# Minibinder design against a Sorangium cellulosum polyketide cyclase

The target is a polyketide cyclase from Sorangium cellulosum.

Target sequence: MSALYVDISRVVACPREVAFDYMTDPRNDPDWWESVLDTTIMSTTAHGVGTEYRQRCRLMGHRFDIDFAVTAHDRPKMFRLETSSGPVRFEAEYRFTAADGGTRVRMLAPVRADGLLFRLTGPVFQWYLLRVNERYFDNLKRILDAKASRQA

Starting binder sequence: NDDDENEKEMADLIEFMKLLAISIIALKKLAKILEKLIKKASKKNKPKLIKLYIEVEEEIKFLQLFYIDALIQYLEVKADDDDDDDDRRRRRR

A model of the two together, with the target as the first chain:
Amino acid sequence: MSALYVDISRVVACPREVAFDYMTDPRNDPDWWESVLDTTIMSTTAHGVGTEYRQRCRLMGHRFDIDFAVTAHDRPKMFRLETSSGPVRFEAEYRFTAADGGTRVRMLAPVRADGLLFRLTGPVFQWYLLRVNERYFDNLKRILDAKASRQA
Amino acid sequence: NDDDENEKEMADLIEFMKLLAISIIALKKLAKILEKLIKKASKKNKPKLIKLYIEVEEEIKFLQLFYIDALIQYLEVKADDDDDDDDRRRRRR
């Protein structure tokens, strides 16, 4: 597995602005992104480019802190973030497009495991990462679909 | 759906632990092979084999730590799931 790349999408039953605002506020992440235990805003702003935040996480049984920076915020179309510190280096781009029944939300995230010891079992870790992210996006869809039902 | 999410997480953790265990067993077999090769190795080749052996042993230790931590997470999720089930039964009564 020479390149790791998480590419997940769901159609959610709400307008793009609703999906965008929910998914791009990292304080919501513990609600749907189960590996995120909590979020602390580290910057003076909690919105848009220049936002920096720390998330306390548990994944694969390990607890760790990751610092993030928002690098793009094009409401309601696209949002990008990247790690600024922590044991894992990744970048994520969220894209929001119109779809039958609401909005297609898509996450594109290259995953890098730089500086690690030689690993013969990388595919096992890749498999687990994909499985948990599929579950996280199922959670996200349930939450966003419920918001649409309450507004209708 | 918290219970459904917990059951999915527990299933994923179990499968992860199974795959880790299979990998650990395979690496331990490789380590045994390397031990035999080191005993028979020429003076020139022995240092490279020893380096590989150490790397395999380090990978085994690394995977064992992930296995233990995954088991702990599984048990924590299971305990939470049992508590939620009790709360739901009480509310429905």
């Amino acid at each position: 597995m020479s390149a790791l790349y998480v590419d997940i999408s769901r159609v959610v039953a709400c307008p793009r602005e609703v999906a965008f605002d929910y998914m791009t506020d990292p304080r919501n992440d513990p609600d749907w992104w189960e590996s995120v235990l909590d979020t602390t805003i580290m910057s003076t702003t909690a919105h848009g480019v220049g936002t920096e935040y720390r998330q306390r996480c548990r994944l694969m049984g390990h607890r760790f802190d990751i610092d993030f920076a928002v690098t793009a915020h094009d409401r309601p179309k696209m949002f990008r973030l990247e790690t600024s510190s922590g044991p894992v280096r990744f970048e994520a781009e969220y894209r929001f497009t119109a779809a039958d029944g609401g909005t297609r939300v898509r996450m594109l995230a290259p995953v890098r495991a730089d500086g690690l010891l030689f690993r013969l079992t990388g595919p096992v870790f890749q498999w687990y990462l994909l499985r948990v992210n599929e579950r996280y996006f199922d959670n996200l869809k349930r939450i966003l679909d419920a918001k649409a039902s309450r507004q209708a | 759906n918290d219970d459904d999410e917990n059951e999915k997480e527990m299933a994923d953790l179990i499968e992860f632990m199974k795959l880790l265990a299979i990998s650990i067993i395979a690496l331990k077999k490789l380590a045994k092979i390397l031990e035999k090769l080191i005993k028979k190795a020429s003076k020139k080749n022995k240092p490279k084999l020893i380096k590989l052996y150490i790397e395999v042993e380090e990978e085994i230790k690394f995977l064992q730590l992930f296995y233990i931590d995954a088991l702990i997470q599984y048990l924590e999720v299971k305990a939470d799931d049992d508590d939620d089930d009790d709360d739901r039964r009480r509310r429905r009564r």

All structures and binding outcomes described here come from computation, and none is an experimental measurement.

## 1. E9Q and E59Y

The first candidate combines E9Q in binder helix 1 with E59Y in helix 2, and is predicted to bind worse than the starting design, which remains the baseline. Gln9 removes a negative charge near target Glu34 but largely loses Glu9's contact with target Arg135. Tyr59 keeps the hydrogen bond to target Thr121 and adds packing against target Leu117 and Phe118. Elsewhere, binder Glu5 loses its salt bridge to target Arg142 and binder Leu63 leaves Thr121, losses that may outweigh the new packing.

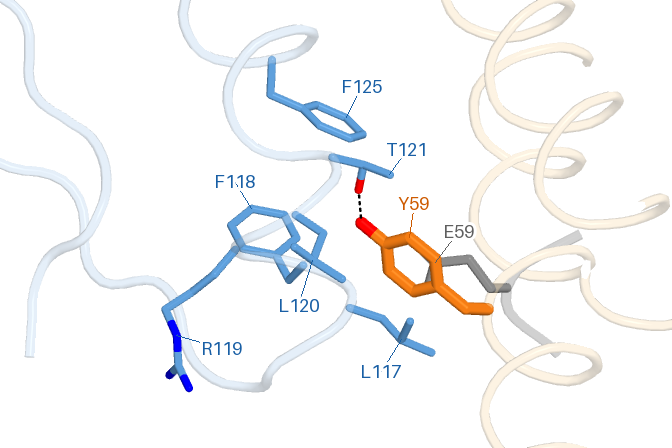
E59Y beside target Leu117, Phe118 and Thr121, with the old side chain gray, the new one orange and target residues blue. Throughout, dashed lines are the polar contacts of just the one model drawn; the text goes by what most predictions agree on, which may be fewer bonds.

## 2. E5N and S23H

With E5N and S23H, both in helix 1, computed binding goes down. Asn5 hydrogen-bonds to target Glu34 where Glu5 had a charge conflict, but gives up the salt bridge to target Arg142. His23 rests against target Thr121 and Val124, which serine only grazes. These contacts do not settle which edit is costly.

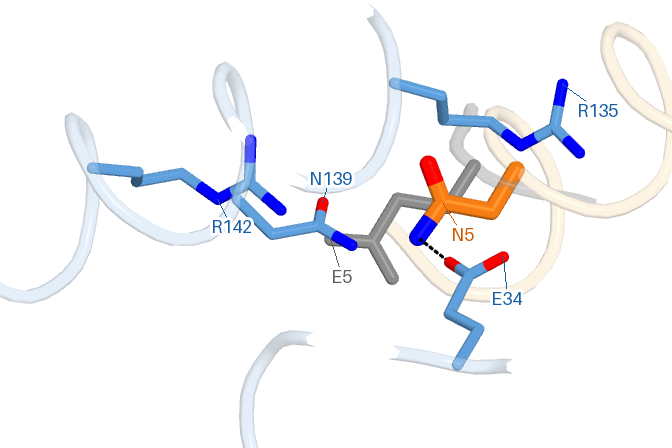
E5N near target Glu34, Asn139 and Arg142.

## 3. E59L and L63F

Together, the helix 2 edits E59L and L63F are predicted to be strongly deleterious, and the binder cannot be placed reliably. In the baseline, Glu59 hydrogen-bonds to target Thr121, while Leu63 fits against Thr121 and target Phe125. Leucine cannot make that side-chain bond, and phenylalanine may be too bulky for the neighboring space.

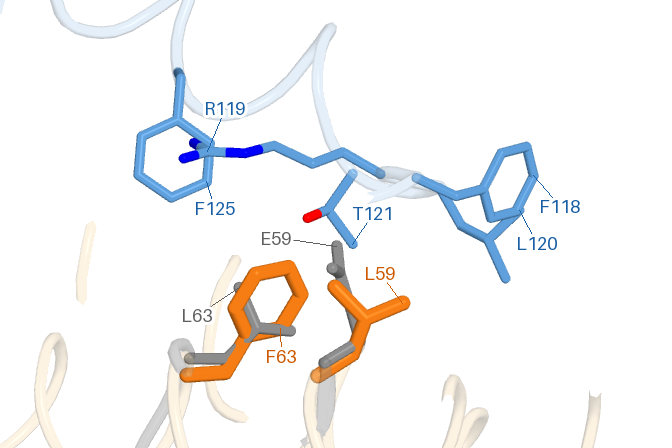
E59L and L63F overlaid on the baseline pose, near target Thr121 and Phe125.

## 4. N1H and F66D

This candidate carries N1H at the binder's N-terminus and F66D in helix 2. It is predicted to bind far worse, with no dependable binding mode. Asn1 has no stable target contact, whereas Phe66 lies against target Met60, His62 and Phe125. Placing a charge on this largely nonpolar patch is the likelier problem.

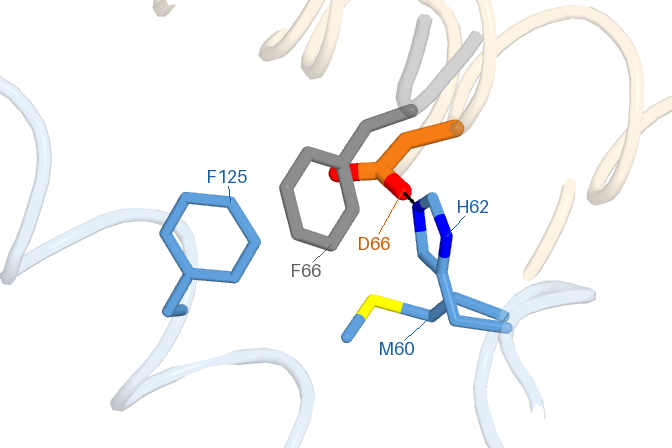
F66D with target Met60, His62 and Phe125.

## 5. D12S and L19Q

D12S and L19Q, both in helix 1, are predicted to weaken binding greatly, leaving the docking uncertain. Asp12 forms salt bridges with target Arg131 and Arg135, which neutral serine cannot replace. Leu19 covers target Val124 and Trp127, a surface less suited to polar glutamine. Either loss could be responsible.

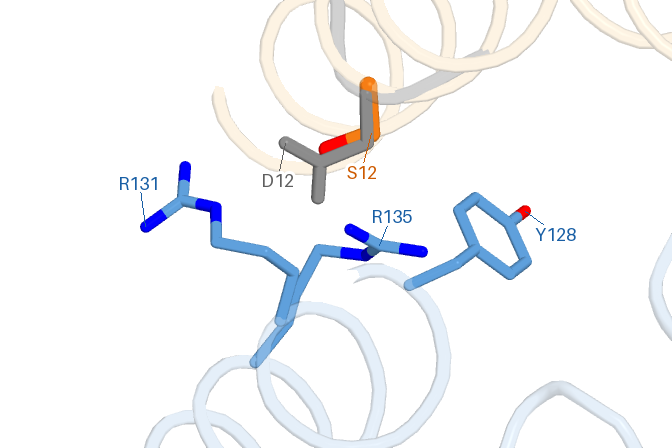
D12S overlaid on the baseline pose, near target Arg131 and Arg135.

## 6. N1W and D12Y

Computed binding goes down sharply with N1W at the N-terminus and D12Y in helix 1, and no trustworthy complex emerges. Since binder position 1 makes no lasting contact in the baseline, suspicion falls on Tyr12. Like serine, it lacks the charge that pairs with target Arg131 and Arg135.

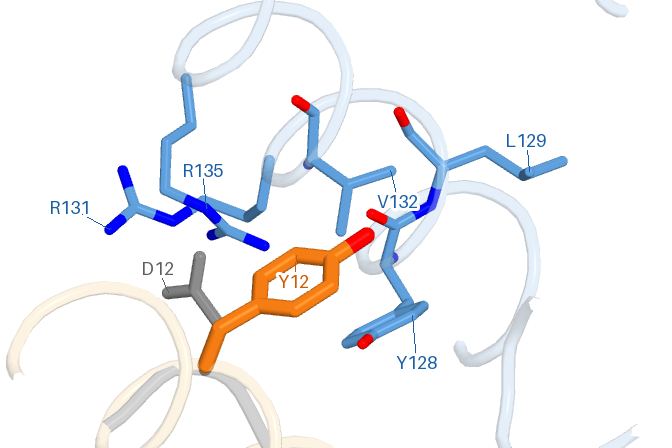
D12Y overlaid on the baseline pose, near target Tyr128, Arg131 and Arg135.

## 7. K8R and D69G

With K8R in helix 1 and D69G in helix 2, the candidate is predicted to bind far better, and both edits enter the baseline. Arg8 retains lysine's contact with target Arg135 and adds a salt bridge to target Asp138, plausibly through its longer reach. Gly69 gives up aspartate's packing against target Gly61 and His62 and its hydrogen bond to His62, but binder Leu65 gains a backbone hydrogen bond with that histidine. Removing the side chain may let the helix settle against the target loop. The edits' separate contributions are unknown.

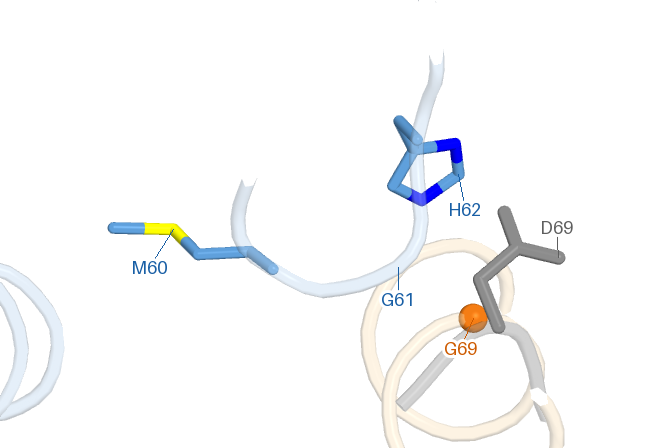
D69G facing target Met60, Gly61 and His62.

## 8. E59F and G69Y

Making E59F and G69Y in helix 2 is predicted to be highly deleterious. Phe59 extends its packing from target Leu117 to Phe118 and Thr121, but cannot keep glutamate's hydrogen bond to Thr121. Tyr69 lies against target Met60 and His62 and hydrogen-bonds to the latter. Meanwhile, binder Arg8, Leu19 and Leu63 lose their packing with target Arg135, Trp127 and Thr121, respectively, suggesting that the added bulk shifts the whole binder.

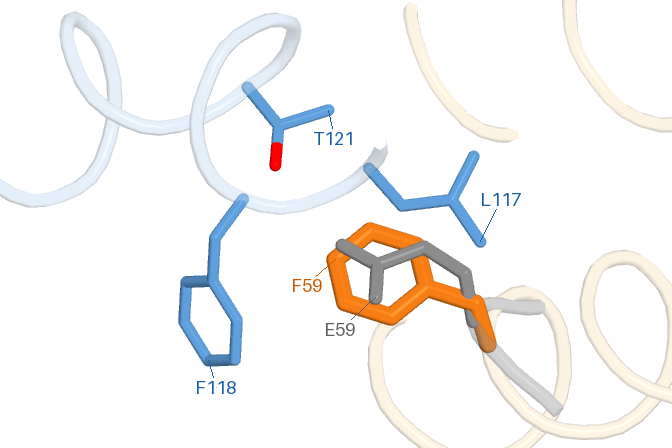
E59F beside target Leu117, Phe118 and Thr121.

## 9. R8D and L13M

The helix 1 pair R8D and L13M is predicted to weaken binding. Asp8 loses the salt bridge to target Asp138 and most of the contact with target Arg135, as might be expected of a short, oppositely charged residue. Met13 only skims target Tyr128, where leucine sits snugly. A new contact between binder Phe62 and target Leu117 apparently does not compensate.

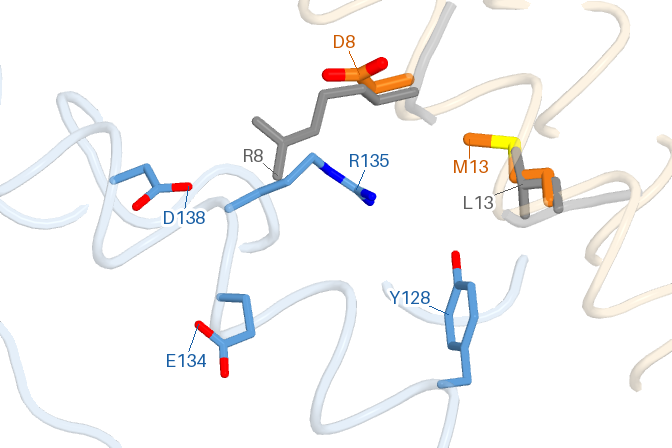
R8D and L13M with target Tyr128, Arg135 and Asp138.

## 10. E5L and R8Y

A candidate with E5L and R8Y in helix 1 is predicted to bind worse. Leu5 removes the charge conflict with target Glu34 and leans on target Asn139. Tyr8 still contacts target Arg135 but forms no salt bridge with target Asp138. Together with R8D, this suggests that binder position 8 needs positive charge as well as packing.

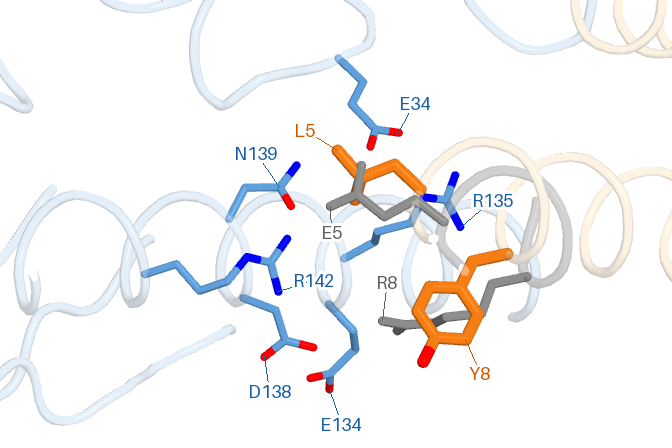
E5L and R8Y near target Glu34, Arg135, Asp138 and Asn139.

## 11. G69A and E76R

Computed binding goes down when helix 2 takes G69A and E76R. Arg76 turns a salt bridge with target Arg58 into a likely repulsion. Ala69 touches target Met60, but binder Phe66 loses that residue and binder Leu65 loses its backbone hydrogen bond with target His62. Both the charge reversal and the added methyl group may contribute.

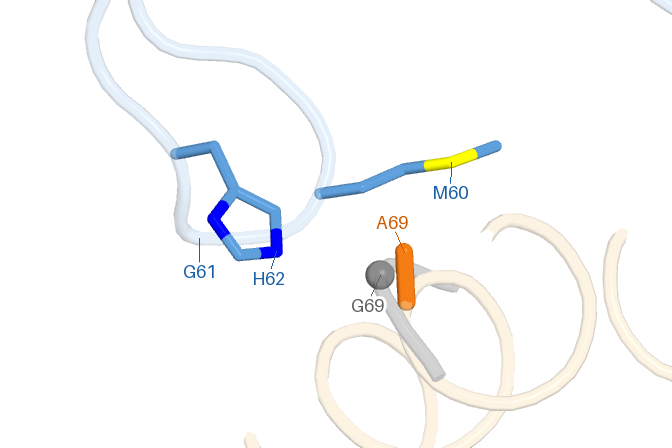
G69A facing target Met60, Gly61 and His62.

## 12. D12P and F16V

D12P and F16V in helix 1 are predicted to weaken binding severely, and the binder's position becomes unclear. Proline removes the salt bridges to target Arg131 and Arg135 and tends to disrupt helices. Valine is probably too small to replace Phe16, which spans target Met60, Val124, Phe125 and Tyr128.

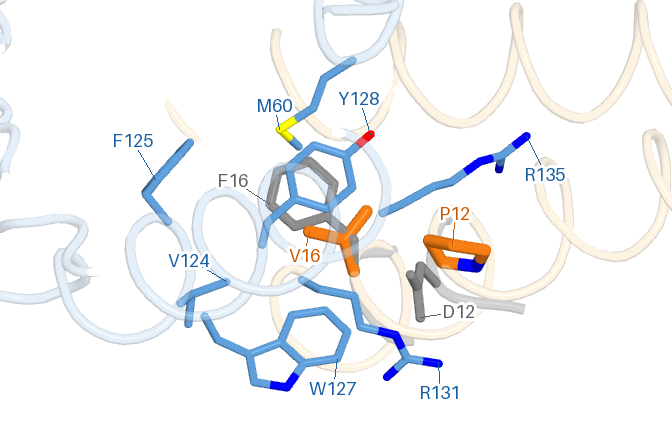
F16V and D12P near target Met60, Phe125, Tyr128, Arg131 and Arg135.

## 13. E5N and M17R

Combining E5N with M17R in helix 1 is predicted to be beneficial, and both join the baseline. Asn5 removes the negative charge near target Glu34 and hydrogen-bonds to target Asn139, while binder Ile72 gains contact with target Gly61. Neither methionine nor arginine at binder position 17 engages the target steadily, so any effect there is probably indirect. E5N also appears in candidate 2, with a different partner edit, baseline and hydrogen bond, so it cannot be credited alone.

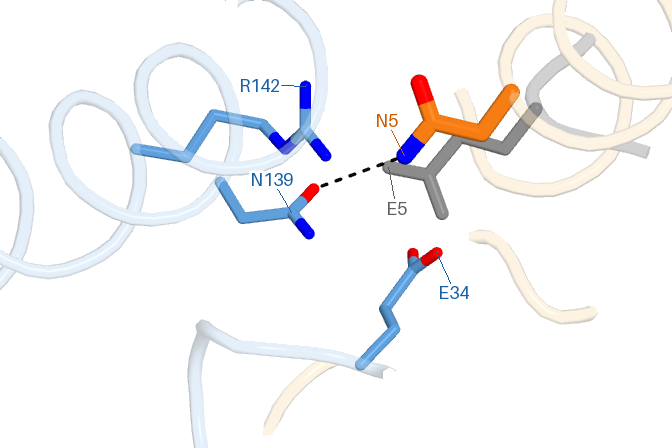
E5N among target Glu34, Asn139 and Arg142.

## 14. E59L and Q73V

With E59L and Q73V in helix 2, computed binding goes down steeply. Leu59 stays against target Leu117 and Val73 against target Met60, but the original residues' hydrogen bonds, to target Thr121 and the Met60 backbone, are gone. Binder Ile72 also leaves target Gly61. Nonpolar contact alone seems insufficient at one or both positions.

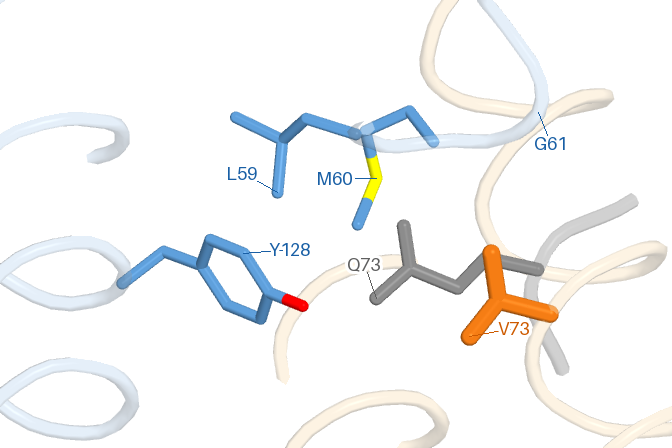
Q73V beside target Leu59, Met60 and Gly61.

## 15. E59Y and Q73S

This candidate pairs E59Y with Q73S in helix 2 and is predicted to bind worse. Both hydrogen bonds survive, which may explain why the drop is milder than in candidate 14. However, the shorter Ser73 no longer lies along target Met60. Tyr59 adds packing with target Phe118 and Thr121, but binder Leu63 loses Thr121, as in both earlier candidates with an aromatic residue at 59. Binder Arg8 also loses its packing against target Arg135.

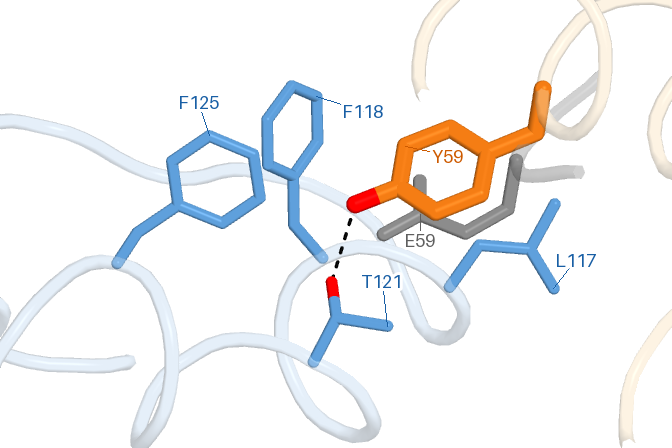
E59Y with target Leu117, Phe118, Thr121 and Phe125.

## 16. G69Y and R92M

G69Y in helix 2, alongside R92M in the C-terminal tail, is predicted to be deleterious. Binder position 92 has no stable target contact before or after. Tyr69 reaches target Met60, but binder Phe66 loses Met60 and binder Ile72 loses target Gly61. The ring appears to gain its contact at its neighbors' expense.

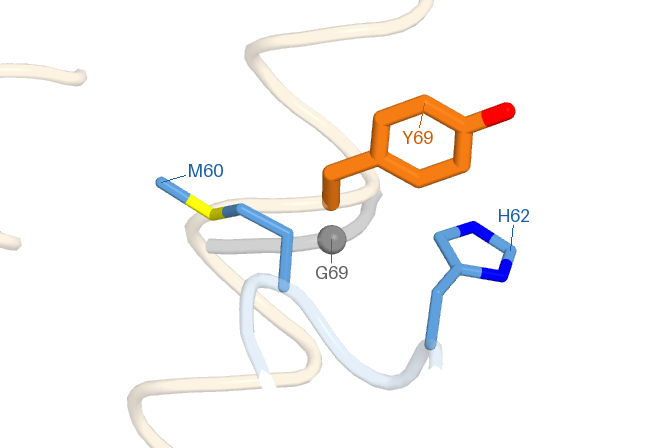
G69Y next to target Met60 and His62.

## 17. G69L and Q73I

The helix 2 edits G69L and Q73I give a candidate predicted to bind much worse. Leu69 finds no consistent partner, and Ile73 touches target Met60 without glutamine's hydrogen bond to its backbone. Binder Glu76 gains contact with Met60 and a hydrogen bond to the target Gly61 backbone, but binder Phe16 and Phe66 lose Met60, and binder Ile72 loses Gly61. The target loop seems to sit differently against the binder.

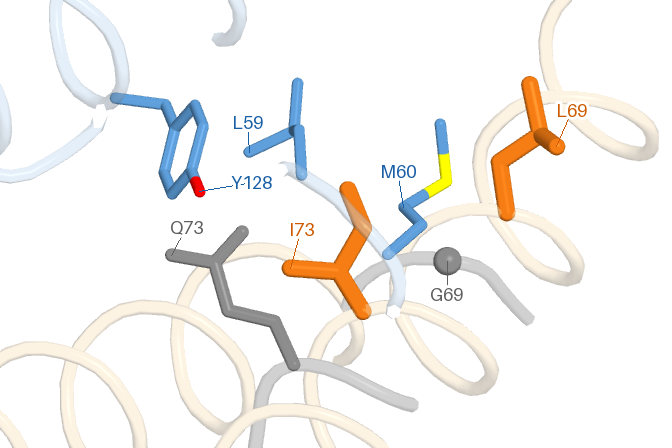
Q73I and G69L near target Leu59, Met60 and Tyr128.

## The final design

Candidate 13 is the best overall. It carries E5N, K8R, M17R and D69G, has a confidently modelled interface, and is predicted to bind far better than the starting design.

Final binder sequence: NDDDNNEREMADLIEFRKLLAISIIALKKLAKILEKLIKKASKKNKPKLIKLYIEVEEEIKFLQLFYIGALIQYLEVKADDDDDDDDRRRRRR

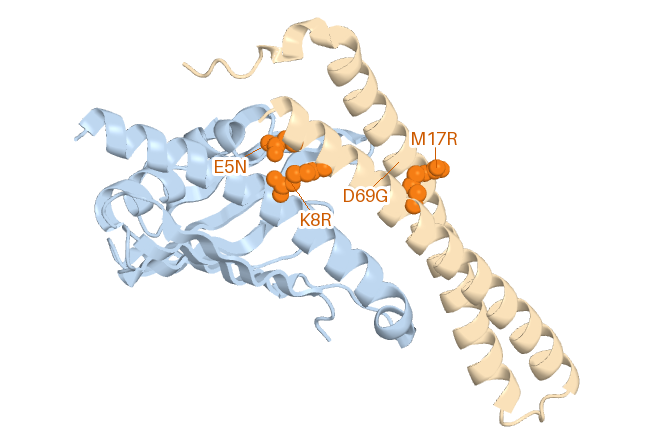
The final complex, with the target pale blue, the binder pale orange and side chains that differ from the start as orange spheres.

## What this target wants from a binder

Because every candidate carries paired edits, preferences at single positions are inferences. The predictions favor a hydrophobic center, with binder Phe16 and Phe66 against target Met60 and Phe125, supported by binder Leu13, Leu19, Leu20, Phe62 and Leu63 across the target surface from Thr121 to Tyr128.

Around it, they favor matched charges: binder Asp12 for target Arg131 and Arg135, binder Arg8 for target Asp138, and binder Glu76 for target Arg58. They also favor hydrogen bonds from binder Glu59 to target Thr121 and from binder Gln73 to the target Met60 backbone. Neutral asparagine at binder position 5 suits target Asn139 in the final design, and glycine at 69 appears to leave room for the target loop.

The predictions argue against shrinking or adding polarity to the hydrophobic center, removing the matched charges, placing aromatic or purely nonpolar residues at binder position 59, making 73 nonpolar, or filling the space at 69. Larger side chains at 59 and 69 often gain local contacts while the interface loses others.